Student: The target is an ArnR1-like winged helix-turn-helix domain-containing protein from Bacillales.

Target sequence: MRFIYSILREINEKSLPTAKDYGYKQREFENLIFTLEKEGYVERVLRIDTFFSLKPARLTQKGHELLESLRYFDESYPGKKGLINWLKVEKEESSYAEDIEDY

Starting nanobody: QVQLQESGGGLVQAGGSLRLSCAASGTTVSINIMGWYRQAPGKERELVAGIMKNGNIYYADSVKSRFTISRDNAKNTVYLQMNSLKPEDTAVYYCAAIEYNGVVRLYWGQGTQVTVSS

This is the structural model for those sequences.
């Protein structure tokens, strides 16, 4: 769930998060974003042929509610440069990090 | 599917106490977080307290030391003990659950009214 909190926060702040910020492959990162859009948390993700951009993306009202519900992570949130290690903590604590890595 | 049923709201004098309960039913194995939110008239819904599957607990600063969240895993039930209640605690209190099994889902209870009179 740490990824979901982070990506919603960074999209809401318009900071343009990248796959490298999370230590993900680009395809993996894009699939995670599309899942959030499919579930109705994020909208306006730009996808034209092979081009992908979060620049026009924003949270839906449902996405804002989810971000508020995940504020448990506020205190530990490291900013973009620390995300790789921060996500490793969740992987060590639970199998849910494994589910994120699988898709 | 997860269903949430709150109980324990009501009218209480300032300085009094209430205990809210939230029972989860249905497919509860993937619930990662359960918590309490409140919404006063004309205000946005705010997180009050939450408990994670790993045992981590969160409290909003406005309720810290006065409210206590706890869980009964055998009953899939979360409790909010509210002590030293103030008129500003008056709100509709909602139970919420976050399910995670590769997809995140957020479930809400119906809400229970808490009214604190001066």
């Amino acid at each position: 769930m740490r990824f979901i909190y982070s990506i919603l926060r960074e999209i809401n702040e318009k900071s343009l998060p990248t796959a490298k910020d999370y230590g993900y492959k680009q395809r993996e990162f894009e699939n995670l974003i599309f899942t959030l859009e499919k579930e109705g948390y994020v909208e306006r993700v730009l996808r034209i042929d092979t081009f992908f951009s979060l620049k026009p993306a924003r949270l839906t009202q449902k996405g804002h509610e989810l971000l508020e519900s995940l504020r448990y992570f506020d205190e530990s949130y490291p900013g973009k440069k620390g995300l790789i290690n921060w996500l490793k903590v969740e992987k060590e604590e639970s199998s849910y990090a494994e589910d994120i890595e699988d898709y | 599917q997860v269903q949430l049923q709150e109980s324990g709201g009501g009218l209480v004098q300032a300085g009094g106490s209430l205990r809210l309960s939230c029972a989860a039913s249905g497919t509860t194995v993937s619930i990662n977080i359960m918590g309490w939110y409140r919404q006063a008239p004309g205000k946005e819904r705010e997180l009050v307290a939450g408990i994670m599957k790993n045992g981590n607990i969160y409290y909003a600063d406005s309720v810290k030391s006065r409210f206590t969240i706890s869980r009964d895993n055998a009953k899939n039930t979360v409790y909010l003990q509210m002590n030293s209640l103030k008129p500003e605690d008056t709100a509709v209190y909602y139970c919420a659950a976050i399910e995670y099994n590769g997809v995140v889902r957020l479930y809400w209870g119906q809400g229970t009214q808490v009214t604190v009179s001066s």

Tutor: All structures and outcomes here come from prediction rather than measurement.

Student: The first trial combines G50M and N54K in the binder's CDR2 with Y100S and G102I in CDR3. Verdict?

Tutor: Predicted to be detrimental, so the starting design remains the template, the best so far. Binder Tyr100 lies against target Met1, Ile4 and Ile100, while the other three positions make little or no contact. The variant has no reliable pose. Losing the ring may matter, but the four replacements cannot be separated.

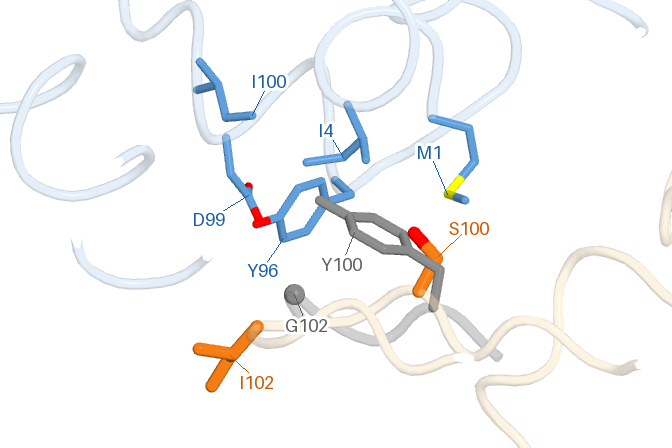
Y100S and G102I near target Met1, Ile4 and Ile100, with old side chains gray, new ones orange and target residues blue. These views use one predicted model apiece and draw its polar contacts as dashes; the description keeps to bonds found in a majority of the models.

Student: With N32V and I33V in CDR1, plus I98V and V104P in CDR3, which way does binding move?

Tutor: Upward, in the prediction, and all four enter the template. The binder shifts: Val32 settles against target Met1, Val33 keeps Tyr72 but leaves Met1, and Val98 meets Leu66 instead of Ser69 and Leu70. Pro104 retains valine's contacts with target Ile4 and Leu66 and its backbone hydrogen bond to Tyr41, and adds packing against Leu36 and Tyr41. Elsewhere, binder Tyr58 gains a hydrogen bond to target Arg71. This trial alone cannot credit any one replacement.

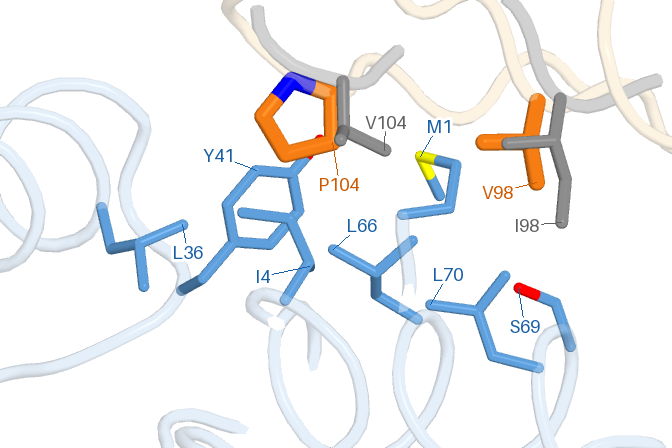
V104P and I98V with target Ile4, Leu36, Tyr41 and Leu66.

Student: Is V98A good or bad news for binding?

Tutor: Bad news: predicted binding suffers greatly, so valine stays. Binder Val98 rests on target Leu66, and with alanine no dependable complex emerges. A lone methyl is probably too short to reach that leucine.

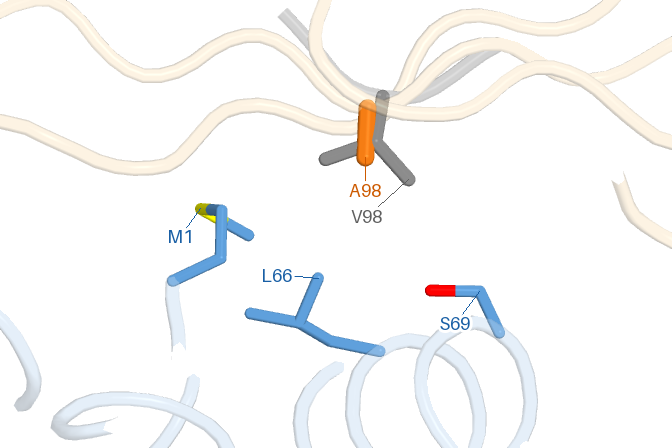
V98A with target Met1, Leu66 and Ser69.

Student: Sum up the consequence of V103P in CDR3.

Tutor: Reduced predicted binding, and the template is unchanged. Binder Val103 leans on Thr35 and Glu39 in a target helix, whereas the proline variant cannot be placed with confidence. Proline restricts the backbone, which may distort the loop here.

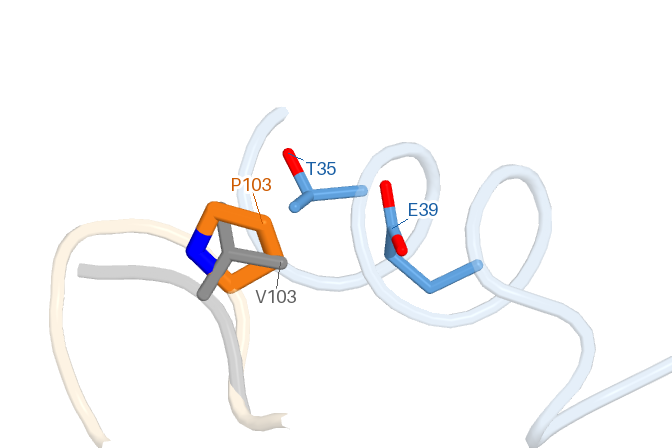
V103P with target Thr35 and Glu39.

Student: Does P104V show enhanced affinity over the template?

Tutor: No, predicted affinity is sharply diminished, so Pro104 is kept. It nestles among target Ile4, Leu36, Tyr41 and Leu66, and restoring valine leaves the pose uncertain. This isolates one of the four earlier replacements: in this template the proline matters, perhaps by fitting the hydrophobic patch while stiffening the loop.

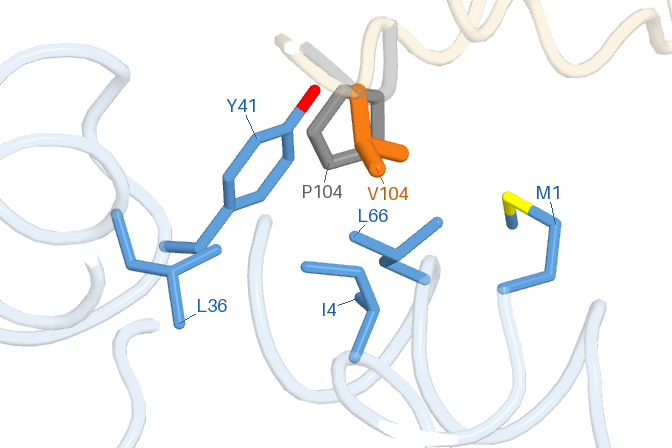
P104V with target Ile4, Leu36, Tyr41 and Leu66.

Student: Verdict on Y58F in CDR2?

Tutor: Neutral in the prediction, so tyrosine stays. Phenylalanine loses the hydrogen bond to target Arg71 but still lies against that residue, suggesting that the hydroxyl adds little here.

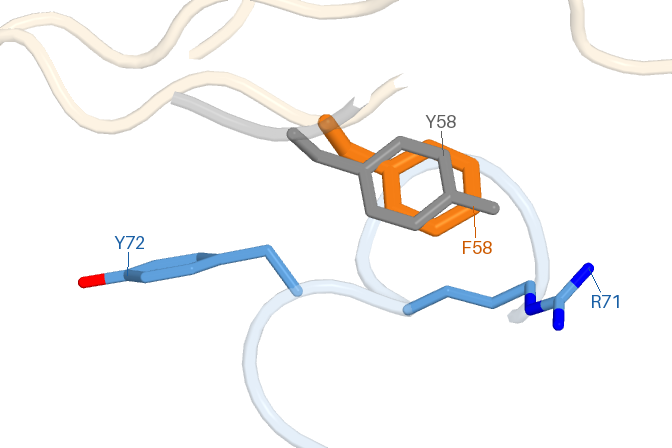
Y58F with target Arg71 and Tyr72.

Student: For N54T in CDR2, what is the direction of any change?

Tutor: No clear change is predicted, and the template keeps Asn54. It only grazes target Glu93, and threonine finds no consistent partner, so there seems little to gain or lose.

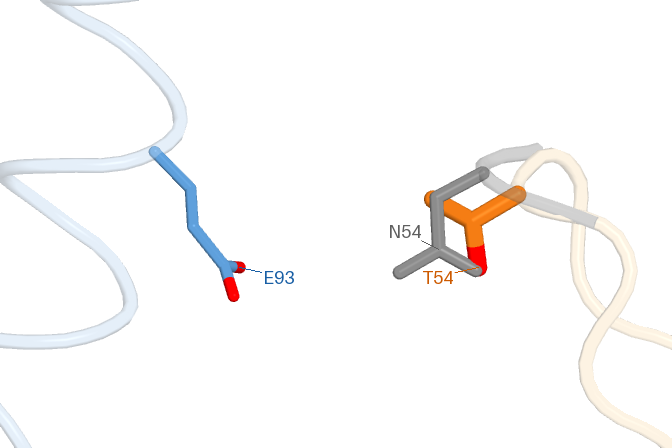
N54T with target Glu93.

Student: Is Y100R good or bad news?

Tutor: Bad news: modelled binding falls steeply, and tyrosine stays. In this template binder Tyr100 covers target Met1 and Ile4, while the arginine variant has no trustworthy pose. A charged group is probably a poor substitute for a ring against those nonpolar side chains.

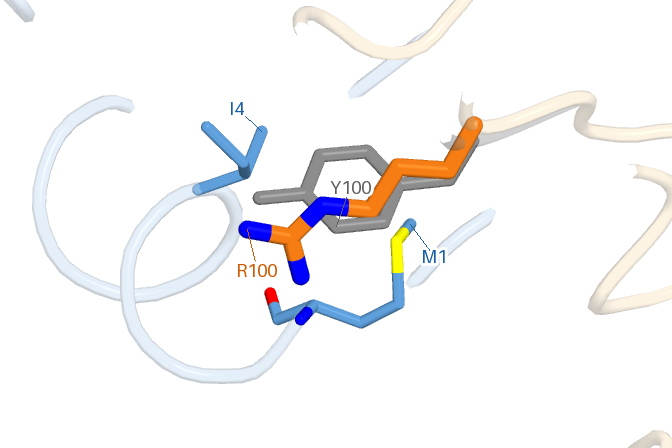
Y100R with target Met1 and Ile4.

Student: Sum up the consequence of R105L in CDR3.

Tutor: Greatly reduced predicted binding, so it is dropped. Binder Arg105 forms a salt bridge with target Glu39, and with leucine the binder's placement is unresolved. A nonpolar side chain presumably makes a poor neighbour for that carboxylate.

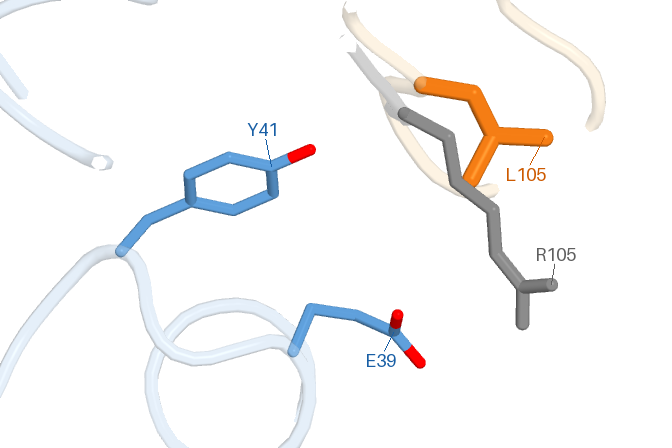
R105L with target Glu39 and Tyr41.

Student: Does L106I, next along CDR3, enhance affinity?

Tutor: No, expected affinity is diminished, and leucine remains. Binder Leu106 touches target Glu65 and makes a backbone hydrogen bond to Tyr41. Isoleucine gives no reliable pose; branching closer to the backbone may disturb that arrangement.

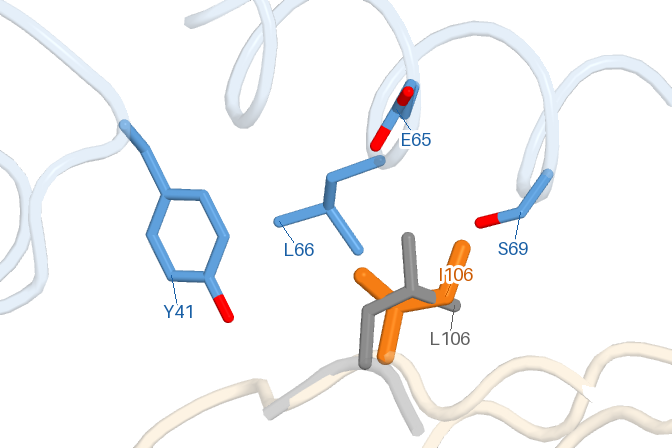
L106I with target Tyr41 and Glu65.

Student: Verdict on V98W?

Tutor: Strongly detrimental in the prediction, so valine stays again. Valine fits against target Leu66, but tryptophan yields no convincing complex, probably through crowding. Taken with alanine, this suggests a space with narrow size limits.

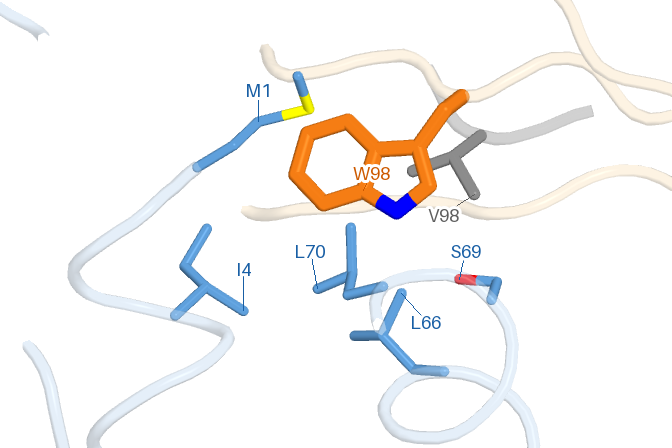
V98W with target Leu66, Ser69 and Leu70.

Student: For N56K in CDR2, which way does binding move?

Tutor: Upward: predicted binding improves, and Lys56 joins the template. Asparagine has no lasting contact, whereas lysine reaches target Tyr72. Its longer hydrocarbon stem can lie against an aromatic ring, which may explain the gain.

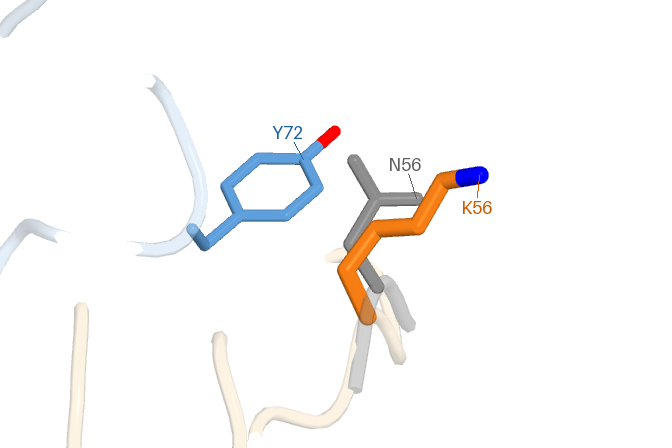
N56K with target Tyr72.

Student: Is Y100L good or bad news?

Tutor: Bad news: computed binding suffers, so tyrosine is retained. Leucine keeps the contact with target Met1 but loses Ile4. The setback is milder than with arginine, suggesting that nonpolar character helps but that spanning both residues takes a larger side chain.

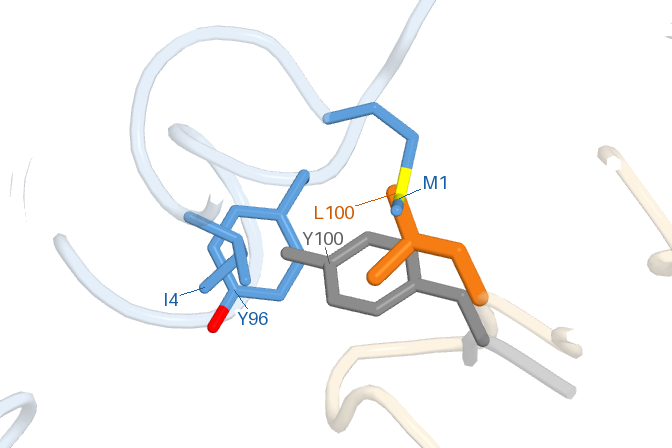
Y100L with target Met1, Ile4 and Tyr96.

Student: Sum up the consequence of Y58N.

Tutor: Essentially unaltered predicted binding, so the template stands. Asparagine gives up tyrosine's hydrogen bond and packing with target Arg71 and rests on Tyr72 instead. Together with Y58F, this implies that neither hydroxyl nor ring is essential.

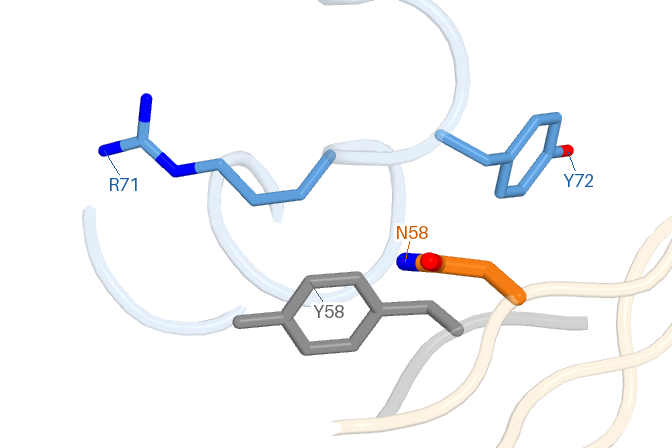
Y58N with target Arg71 and Tyr72.

Student: Does V33S enhance affinity over the template?

Tutor: No, predicted affinity is greatly diminished, and valine stays. In this template binder Val33 only brushes target Ser69 and Leu70, yet serine leaves no dependable pose. Such light contacts do not explain the loss, though valine might help support the binder's own loops.

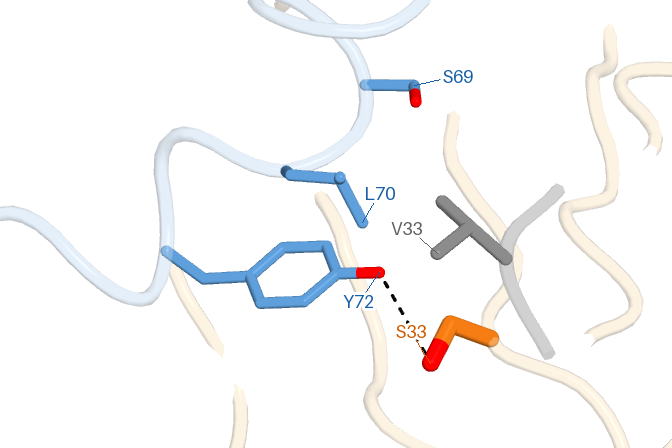
V33S with target Ser69, Leu70 and Tyr72.

Student: Verdict on R105M?

Tutor: Predicted to be strongly detrimental, so arginine remains. Methionine is long and flexible but cannot reproduce the salt bridge to target Glu39, and the pose becomes uncertain. As with leucine, a nonpolar side chain seems unsuited here.

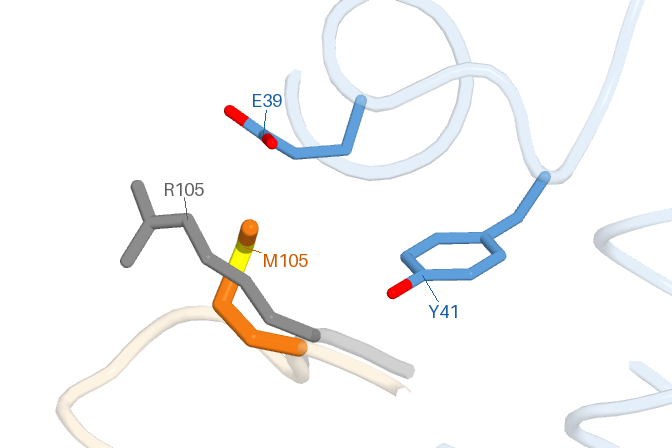
R105M with target Glu39 and Tyr41.

Student: For M52P in CDR2, what is the direction of any change?

Tutor: Steeply upward in the prediction, and Pro52 enters the template. Methionine contacts target Tyr72 and Phe73, while proline keeps only Tyr72. However, the binder shifts: its Lys56 gains a salt bridge to target Glu75, its framework Tyr37 a hydrogen bond to Ser69, and its Tyr58 a hydrogen bond to the Ser69 backbone. The compact, rigid proline may let this face seat better.

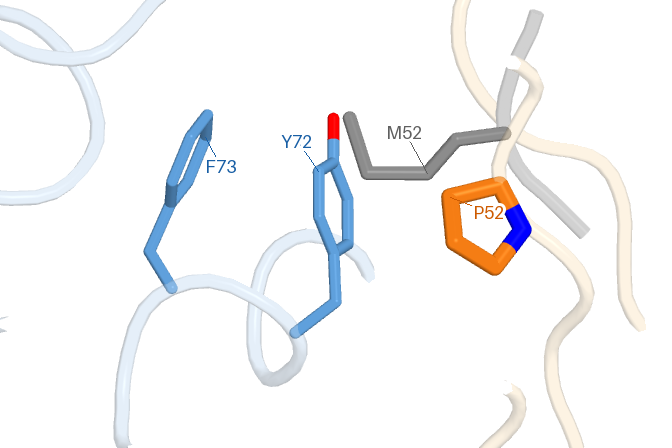
M52P with target Tyr72 and Phe73.

Student: Is R105H good or bad news?

Tutor: Neutral news: predicted binding is about the same, so arginine stays. Histidine loses the salt bridge and only skims target Glu39 and Tyr41, so the bridge appears dispensable in this template. Histidine's polarity may suit the site better than leucine or methionine, or the shifted pose may be more forgiving, since those replacements precede M52P.

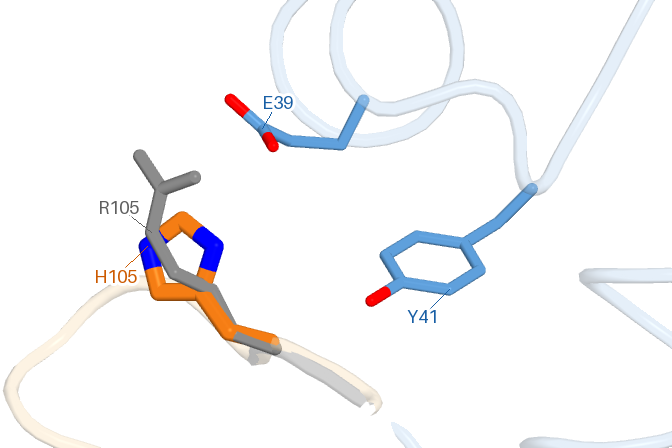
R105H with target Glu39 and Tyr41.

Student: Which design is best overall?

Tutor: The template carrying N32V, I33V, M52P, N56K, I98V and V104P. It is predicted to bind far better than the starting nanobody, with a confidently modelled interface.

Final sequence: QVQLQESGGGLVQAGGSLRLSCAASGTTVSIVVMGWYRQAPGKERELVAGIPKNGKIYYADSVKSRFTISRDNAKNTVYLQMNSLKPEDTAVYYCAAVEYNGVPRLYWGQGTQVTVSS

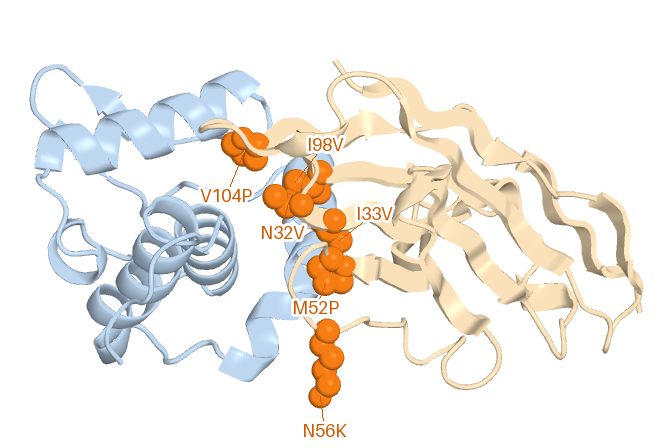
The whole final complex, with the target pale blue, the binder pale orange and side chains that differ from the start as orange spheres.

Student: What does this target want from a binder?

Tutor: The predictions favor a CDR3 closely fitted to the target's hydrophobic residues: a ring at binder position 100 across Met1 and Ile4, a valine-sized side chain at 98 against Leu66, and proline at 104 among Ile4, Leu36, Tyr41 and Leu66. Binder Pro104 and Leu106 add backbone hydrogen bonds to target Tyr41. Beside target Glu39, they favor valine at 103 and a polar residue at 105, either arginine or histidine.

Around target Tyr72, they favor binder Val33 and Pro52, with Lys56 reaching target Glu75. The framework also takes part, with Tyr37 hydrogen bonding to target Ser69 and Arg45 pairing with target Glu65, though no trial varies either. Binder positions 54 and 58 tolerate the single replacements tried.

The predictions argue against a tiny or bulky residue at 98, serine at 33, arginine or leucine at 100, and nonpolar side chains at 105. Even isoleucine at 106 or a return to valine at 104 is disfavored. Proline needs judging site by site: it is favored at 52 and 104, but not at 103.